# Minibinder variants against a Nonlabens addiction module component

The target is an addiction module component from Nonlabens.

Target sequence: MKKEASIIIHQLRTAVHPEKKLMEIWRELELYEDDEKEETLADLDTKRQEFMAQGDEEFGNMLEKIITDIRIGIKPPQPKNVPKRF

Starting binder: DFAELVRGVTPAEAAEIRDRVDARYNIMSDRFNEDNTKMFIAIGDEDEQHREFQRMRADFQREVDAMIDAVIAEVLN

Predicted complex (target, then binder):
């Protein structure tokens, strides 16, 4: 079930509703085996460094945040599918 | 975005239009993102990926515009 980092990067850079897509990817990553999760996070961190070096600090900082949050054990928020108000 | 709705729309109608548009936009966005991922995997060439992405995004915008018009017609019917 491991997704390549290049696919994750593409999804995040081109998604409609990128914040929603980020939460979906985070939830998927939390289902990985520990070694697959860390391998994917390491690959994403390499991409983060490349984006920072290219001057794309906004995307690089977003990657940094999610990588850090996953490594320190912060869990993704659960989705809310129905607004409280109709 | 909905502050510029057609004149004569009541607040109740505007709220209904917003709710339906939001729900359908969410579904459309999910489908766009899935199709975009499939395109990225299926097309290996970066220049072709970019051209196809631009076509898909233009189509998505037209579909959103058409969906909004359809929702307005449904609510004001």
């Amino acid at each position: 079930m491991k997704k390549e980092a290049s696919i994750i990067i593409h999804q995040l850079r081109t998604a409609v509703h990128p914040e929603k897509k980020l939460m979906e990817i985070w939830r998927e990553l939390e289902l990985y085996e520990d070694d697959e999760k860390e391998e994917t996070l390491a690959d994403l961190d390499t991409k983060r460094q490349e984006f920072m070096a290219q001057g794309d600090e906004e995307f690089g900082n977003m990657l940094e945040k999610i990588i850090t949050d996953i490594r320190i054990g912060i869990k993704p928020p659960q989705p809310k599918n129905v607004p409280k108000r109709f | 975005d909905f502050a510029e709705l057609v004149r004569g729309v009541t607040p109740a109608e505007a709220a209904e239009i917003r709710d339906r548009v939001d729900a359908r936009y969410n579904i459309m966005s999910d489908r766009f993102n899935e199709d975009n991922t499939k395109m990225f995997i299926a097309i290996g060439d970066e220049d072709e990926q970019h051209r196809e992405f631009q076509r898909m995004r233009a189509d998505f915008q037209r579909e959103v515009d058409a969906m909004i018009d359809a929702v307005i017609a449904e609510v004001l019917n």

All structures and effects on binding here are computed, so treat them as plausible estimates rather than measurements.

## 1. D30→P

D30→P, in the binder's second helix, ranks lower than the starting design. The aspartate forms a salt bridge with target K20, although it also sits near the negatively charged target E24. The proline variant cannot be placed reliably on the target. Proline removes the charge and lacks the backbone NH that a helix needs, so either effect could be responsible.

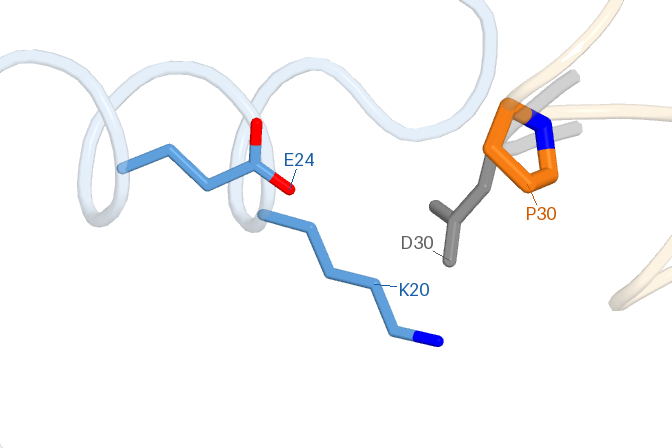
D30→P beside target K20 and E24, with the old side chain in gray, the new one in orange and target residues in blue. Each close-up shows one of several predicted models, with close polar atoms joined by dashes; the text goes by what most predictions agree on, which may be fewer bonds.

## 2. D30→E and N33→A

Combining D30→E and N33→A in helix 2 gives a large predicted loss against the start. Glutamate keeps the charge that pairs with target K20 but holds it farther out. Alanine drops the amide of N33, a residue that rests against target A15 and K21 and hydrogen-bonds to the backbone of target V16. No dependable binding mode emerges, and the two effects cannot be separated.

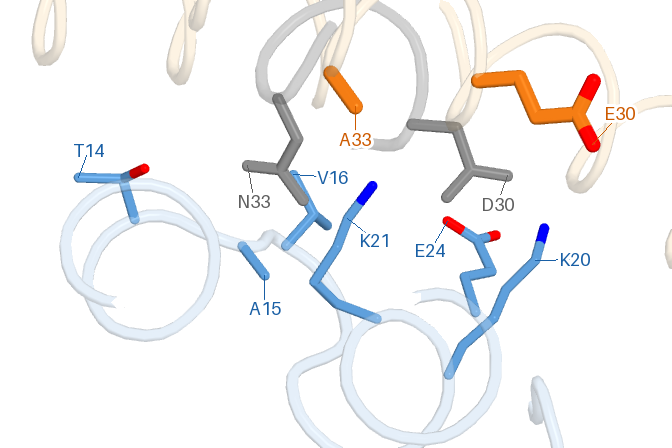
D30→E and N33→A with target T14, A15, V16, K20, K21 and E24.

## 3. S29→W and F40→L

With S29→W and F40→L, both in helix 2, the design ranks far lower than the start. The small S29 lies against target V16, while the F40 ring covers target S6, I7 and H10. Tryptophan may crowd the first site and leucine may underfill the second, but the variant's placement is too uncertain to tell.

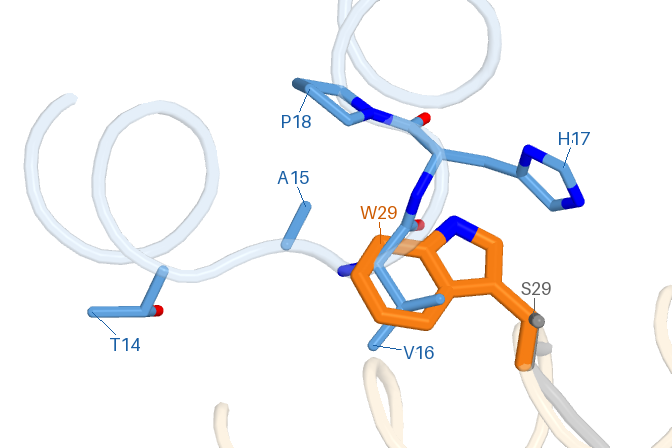
S29→W, laid onto the earlier design's pose, with target T14, A15, V16, H17 and P18.

## 4. F40→S

F40→S on its own is a large predicted loss. A small polar side chain replaces the ring lying across target S6, I7 and H10, and the binder no longer has a well-defined position. This suggests that the broad nonpolar surface of F40 helps anchor helix 2.

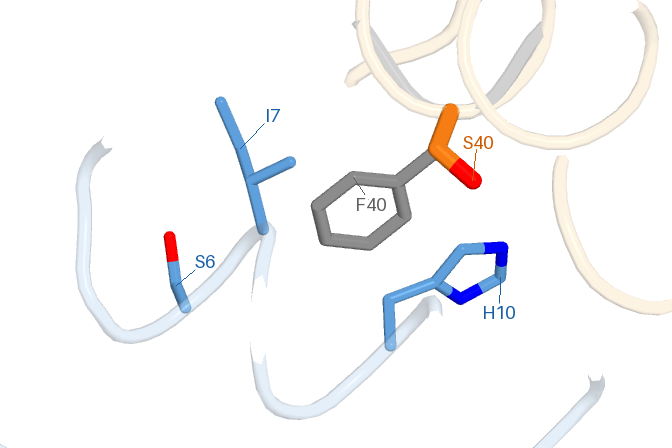
F40→S, laid onto the earlier design's pose, with target S6, I7 and H10.

## 5. N26→D

N26→D in helix 2 leaves the ranking essentially unchanged, so the start remains the incumbent. Both asparagine and aspartate only graze target H17 and K20. A negative charge near a lysine can help, but this contact seems too glancing to matter.

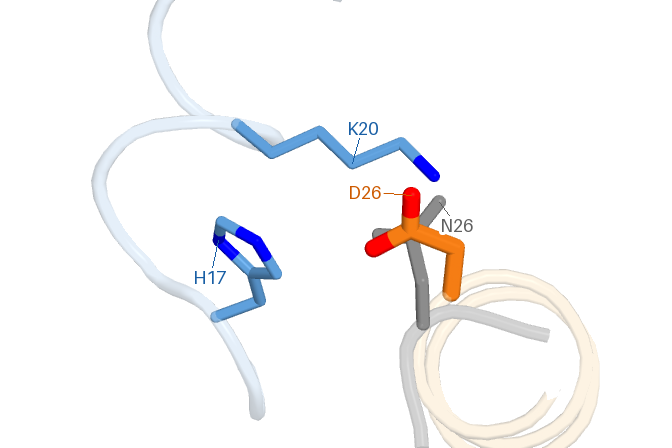
N26→D beside target H17 and K20.

## 6. F60→E

The helix 3 mutation F60→E ranks far lower than the incumbent. F60 joins binder Y25, S29 and F32 around target V16, and the glutamate variant yields no trustworthy complex. A charge is probably costly in this largely nonpolar cluster, where it would shed water without gaining a partner.

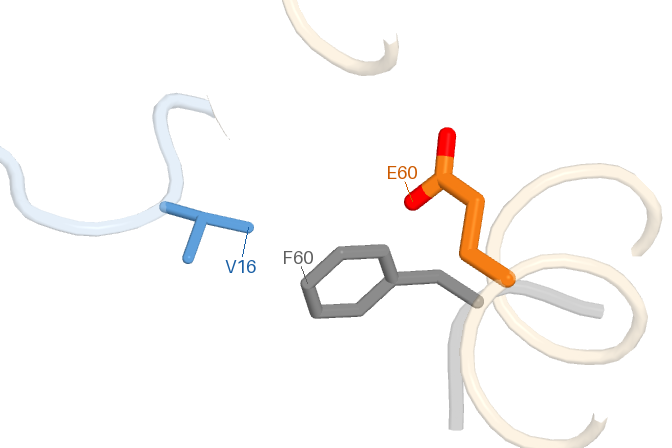
F60→E, laid onto the earlier design's pose, with target V16.

## 7. N36→S and T37→L

Mutating neighbors in helix 2, N36→S and T37→L, brings a large predicted loss. N36 hydrogen-bonds to target H10 and T14, and T37 to target Q11. Serine may be too short to span the asparagine's partners, and a leucine side chain cannot hydrogen-bond. The new contacts are unresolved, so neither mutation can be singled out.

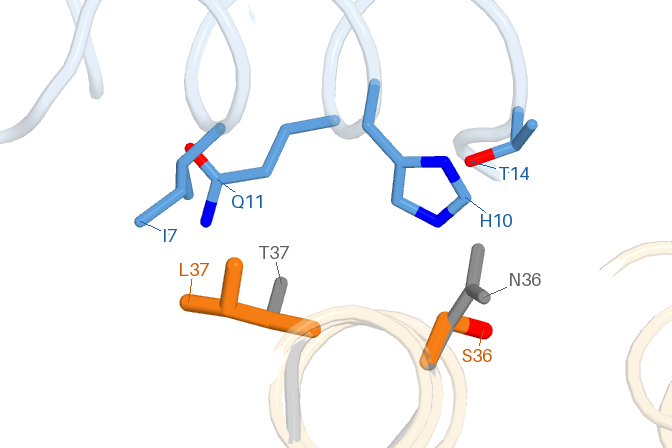
N36→S and T37→L, laid onto the earlier design's pose, with target I7, H10, Q11 and T14.

## 8. F32→N and N36→S

The helix 2 pair F32→N and N36→S ranks far lower than the incumbent. It replaces a ring touching target V16 with a small amide and shortens the link to target H10 and T14. The binder finds no clear position, plausibly because nonpolar contact and hydrogen bonding suffer together.

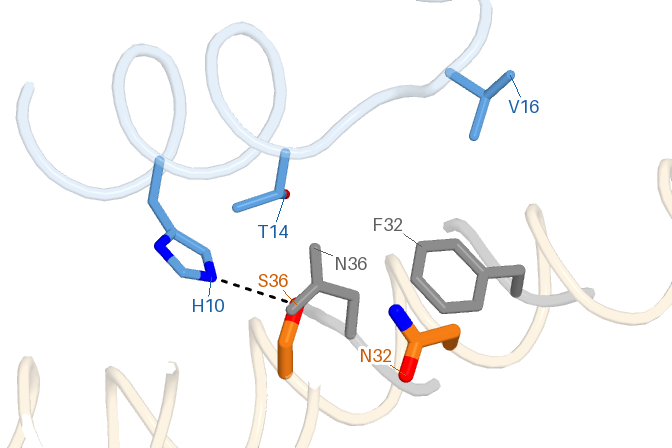
F32→N and N36→S with target H10, T14 and V16.

## 9. V21→M and D22→N

V21→M and D22→N, earlier in helix 2, give a predicted gain, and this design becomes the incumbent. Neither original residue touches the target consistently. Now M21 reaches target P83, and N22 brushes N81, V82 and P83 in the target's C-terminal tail.

The binder also shifts: its Y25 trades target V16 for P83, and its F60 picks up target F86. A longer, flexible hydrophobic side chain and a neutral amide may suit the tail better, though their separate contributions are unknown.

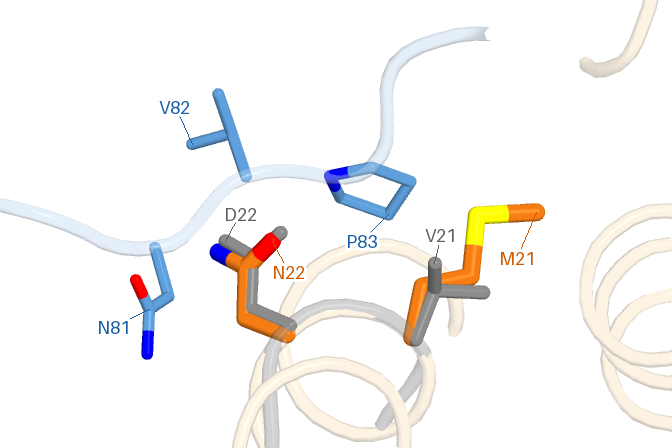
V21→M and D22→N, with the old binder laid onto the new pose, beside target N81, V82 and P83.

## 10. N36→S and F40→Y

Adding N36→S and F40→Y to the new incumbent produces a large predicted loss. Tyrosine keeps a ring for target S6, I7 and H10 but adds a hydroxyl, while serine shortens the side chain serving target H10 and T14. The complex is poorly defined. Since N36→S could explain that alone, this says little about tyrosine.

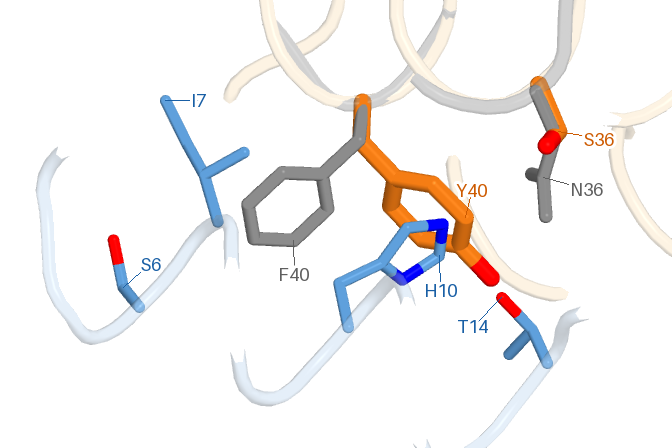
N36→S and F40→Y, laid onto the earlier design's pose, with target S6, I7, H10 and T14.

## 11. N22→W and T37→H

The design carrying N22→W and T37→H ranks far lower than the incumbent. N22 only skims target N81, V82 and P83, and T37 hydrogen-bonds to target Q11. Both replacements are bulkier and may not fit, but without a reliable arrangement of the chains, crowding remains a guess.

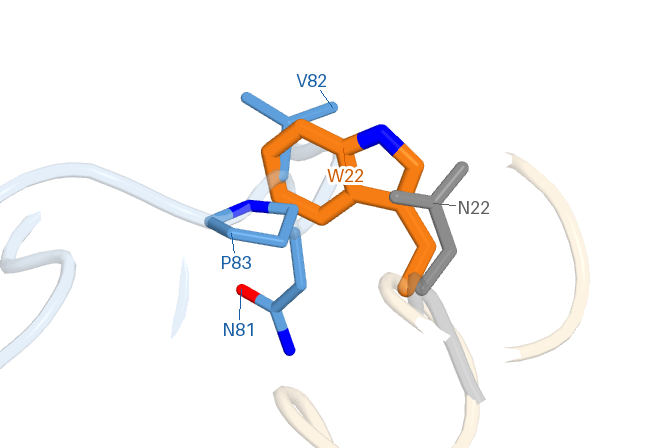
N22→W, laid onto the earlier design's pose, with target N81, V82 and P83.

## 12. D30→K and F40→L

D30→K with F40→L comes out as a large predicted loss. Lysine puts a positive charge where aspartate pairs with target K20, although it could in principle favor target E24. Leucine removes the flat ring from target S6, I7 and H10. The binder's position becomes uncertain, and either mutation could be the cause.

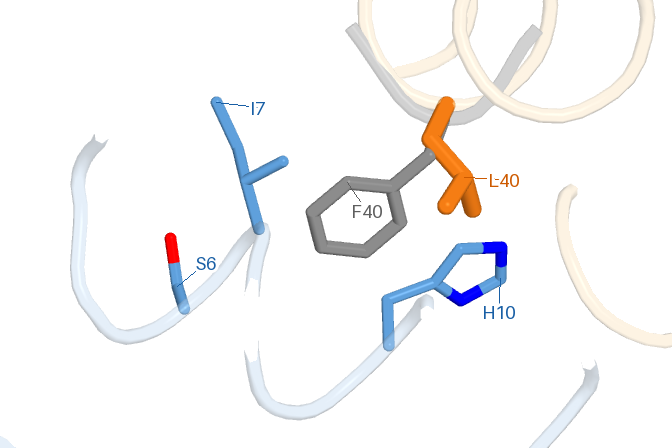
F40→L, laid onto the earlier design's pose, with target S6, I7 and H10.

## 13. N33→D

N33→D ranks higher and is carried forward with M21 and N22. Aspartate has nearly the shape of asparagine, and it keeps the contacts with target A15 and K21 and the hydrogen bond to the backbone of target V16. Elsewhere, binder Y25 gains a hydrogen bond to target H17.

A carboxylate is a good acceptor for a backbone NH, and its charge may suit the nearby target K21, although no salt bridge is modelled there.

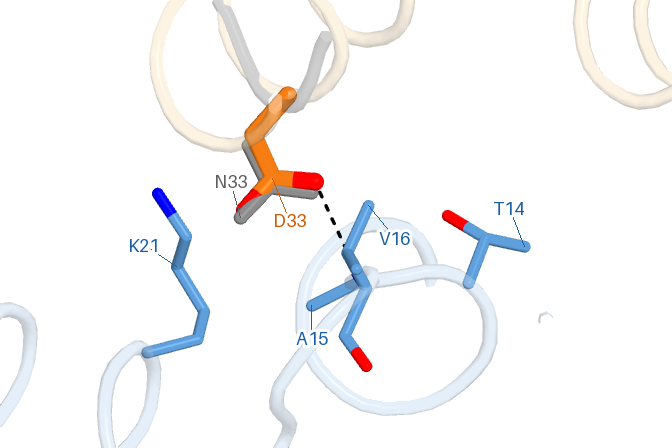
N33→D with target T14, A15, V16 and K21.

## 14. N36→V

By itself, N36→V ranks far lower than the incumbent. Valine cannot reproduce the side-chain hydrogen bonds to target H10 and T14, and no convincing complex is predicted. This mutation isolates position 36, and it agrees with the serine-containing designs in suggesting that both polarity and reach matter here.

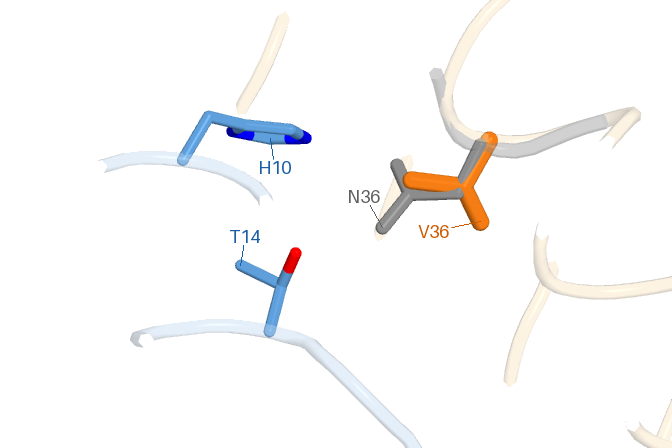
N36→V, laid onto the earlier design's pose, with target H10 and T14.

## 15. S29→A and Q61→E

S29→A in helix 2 and Q61→E in helix 3 bring a predicted gain, and both join the incumbent. Alanine keeps serine's contact with target V16. Q61 touches target F86 and hydrogen-bonds to its backbone, whereas E61 has no lasting target contact.

The binder shifts, bringing its R18 and M21 against target F86, with R18 also hydrogen-bonding to that residue's backbone. In exchange, binder R57 leaves F86, and binder Y25 loses its hydrogen bond to target H17 and its contact with target P83. Alanine favors helices and suits a nonpolar neighbor, while E61 may help release the tail toward helix 2. Either could account for the gain.

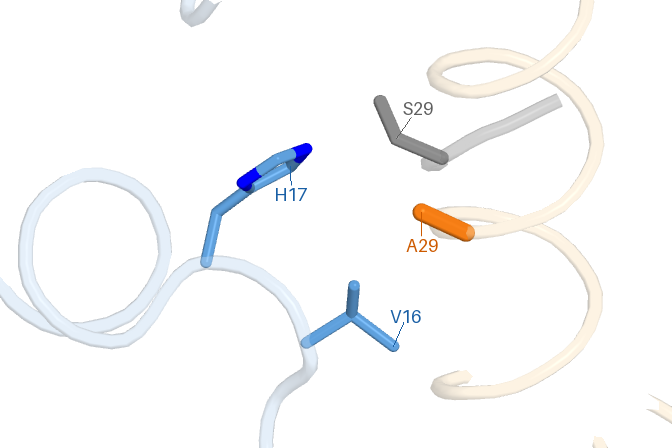
S29→A beside target V16 and H17.

## 16. F40→T

For F40→T, the result is a large predicted loss. Threonine touches and hydrogen-bonds to target H10, but gives up the ring's contacts with target S6 and I7. Binder N26 and A29 gain contact with target H17 as binder Y25 loses it, and binder D33 settles against target V16. These additions apparently cannot replace the ring's coverage, consistent with F40→S.

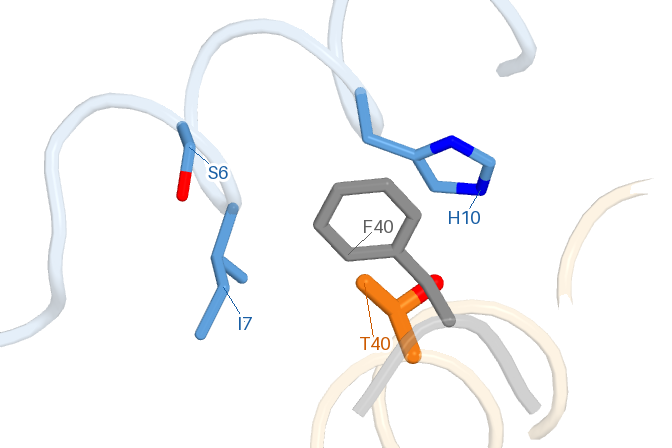
F40→T with target S6, I7 and H10.

## 17. N22→E and Y25→F

Together, N22→E and Y25→F in helix 2 rank far lower. In the incumbent, N22 lies against target K84 and F86 and hydrogen-bonds to the backbone of target R85 and F86. E22 keeps none of this. F25 retains tyrosine's contacts with target V16 and H17 but loses R85 and F86.

Binder R18 also lets go of target F86, and binder N26 loses its hydrogen bond to the backbone of target P83. The amide, the hydroxyl or both probably help hold the tail in place.

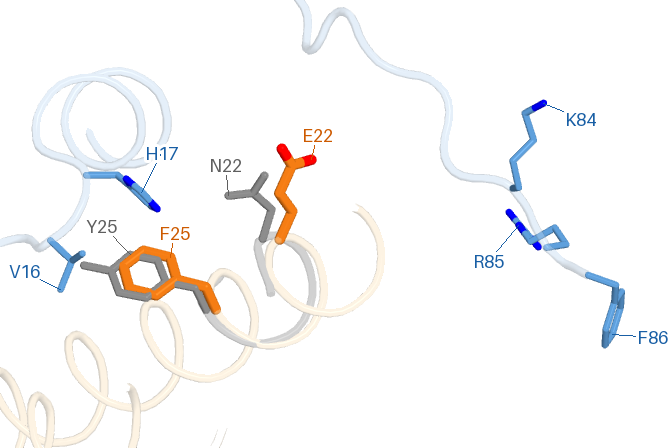
N22→E and Y25→F with target V16, H17, K84, R85 and F86.

## What the predictions favor

Design 15 is the best overall and ranks far higher than the start. It carries V21→M, D22→N, S29→A, N33→D and Q61→E, and its interface is predicted with confidence.

Final binder: DFAELVRGVTPAEAAEIRDRMNARYNIMADRFDEDNTKMFIAIGDEDEQHREFQRMRADFEREVDAMIDAVIAEVLN

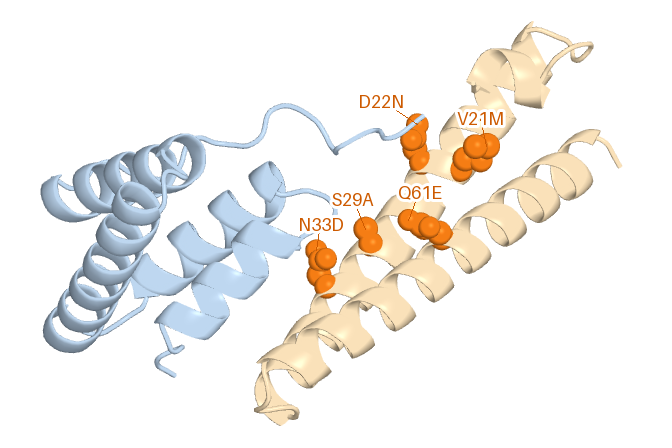
The whole final complex, with the target in pale blue, the binder in pale orange and side chains that differ from the start as orange spheres.

The predictions favor a binder that presents helix 2 to the target, supported by helix 3. Single mutations give the clearest case for phenylalanine at 40 over target S6, I7 and H10, asparagine at 36 bridging target H10 and T14, aspartate at 33 by the target V16 backbone, and phenylalanine at 60 against V16 itself.

Around these, the model places binder A29 and F32 against target V16, and pairs binder D30 with target K20 and binder T37 with target Q11. Evidence for these comes mostly from paired mutations. Binder I41, F53 and I68 add untested nonpolar contacts with target I7, T14 and F86, respectively.

The target's tail appears to prefer hydrogen-bond donors for its backbone and nonpolar surface for F86. Binder R18, M21, N22, Y25 and N26 supply these as a group.

The predictions argue against small polar residues at binder position 40, valine at 36, a negative charge at 60 and proline at 30. Less certainly, they also disfavor shortening 36, adding bulk at 22, 29 or 37, reversing the charge at 30, and removing the polar groups at 22 and 25 that face the tail.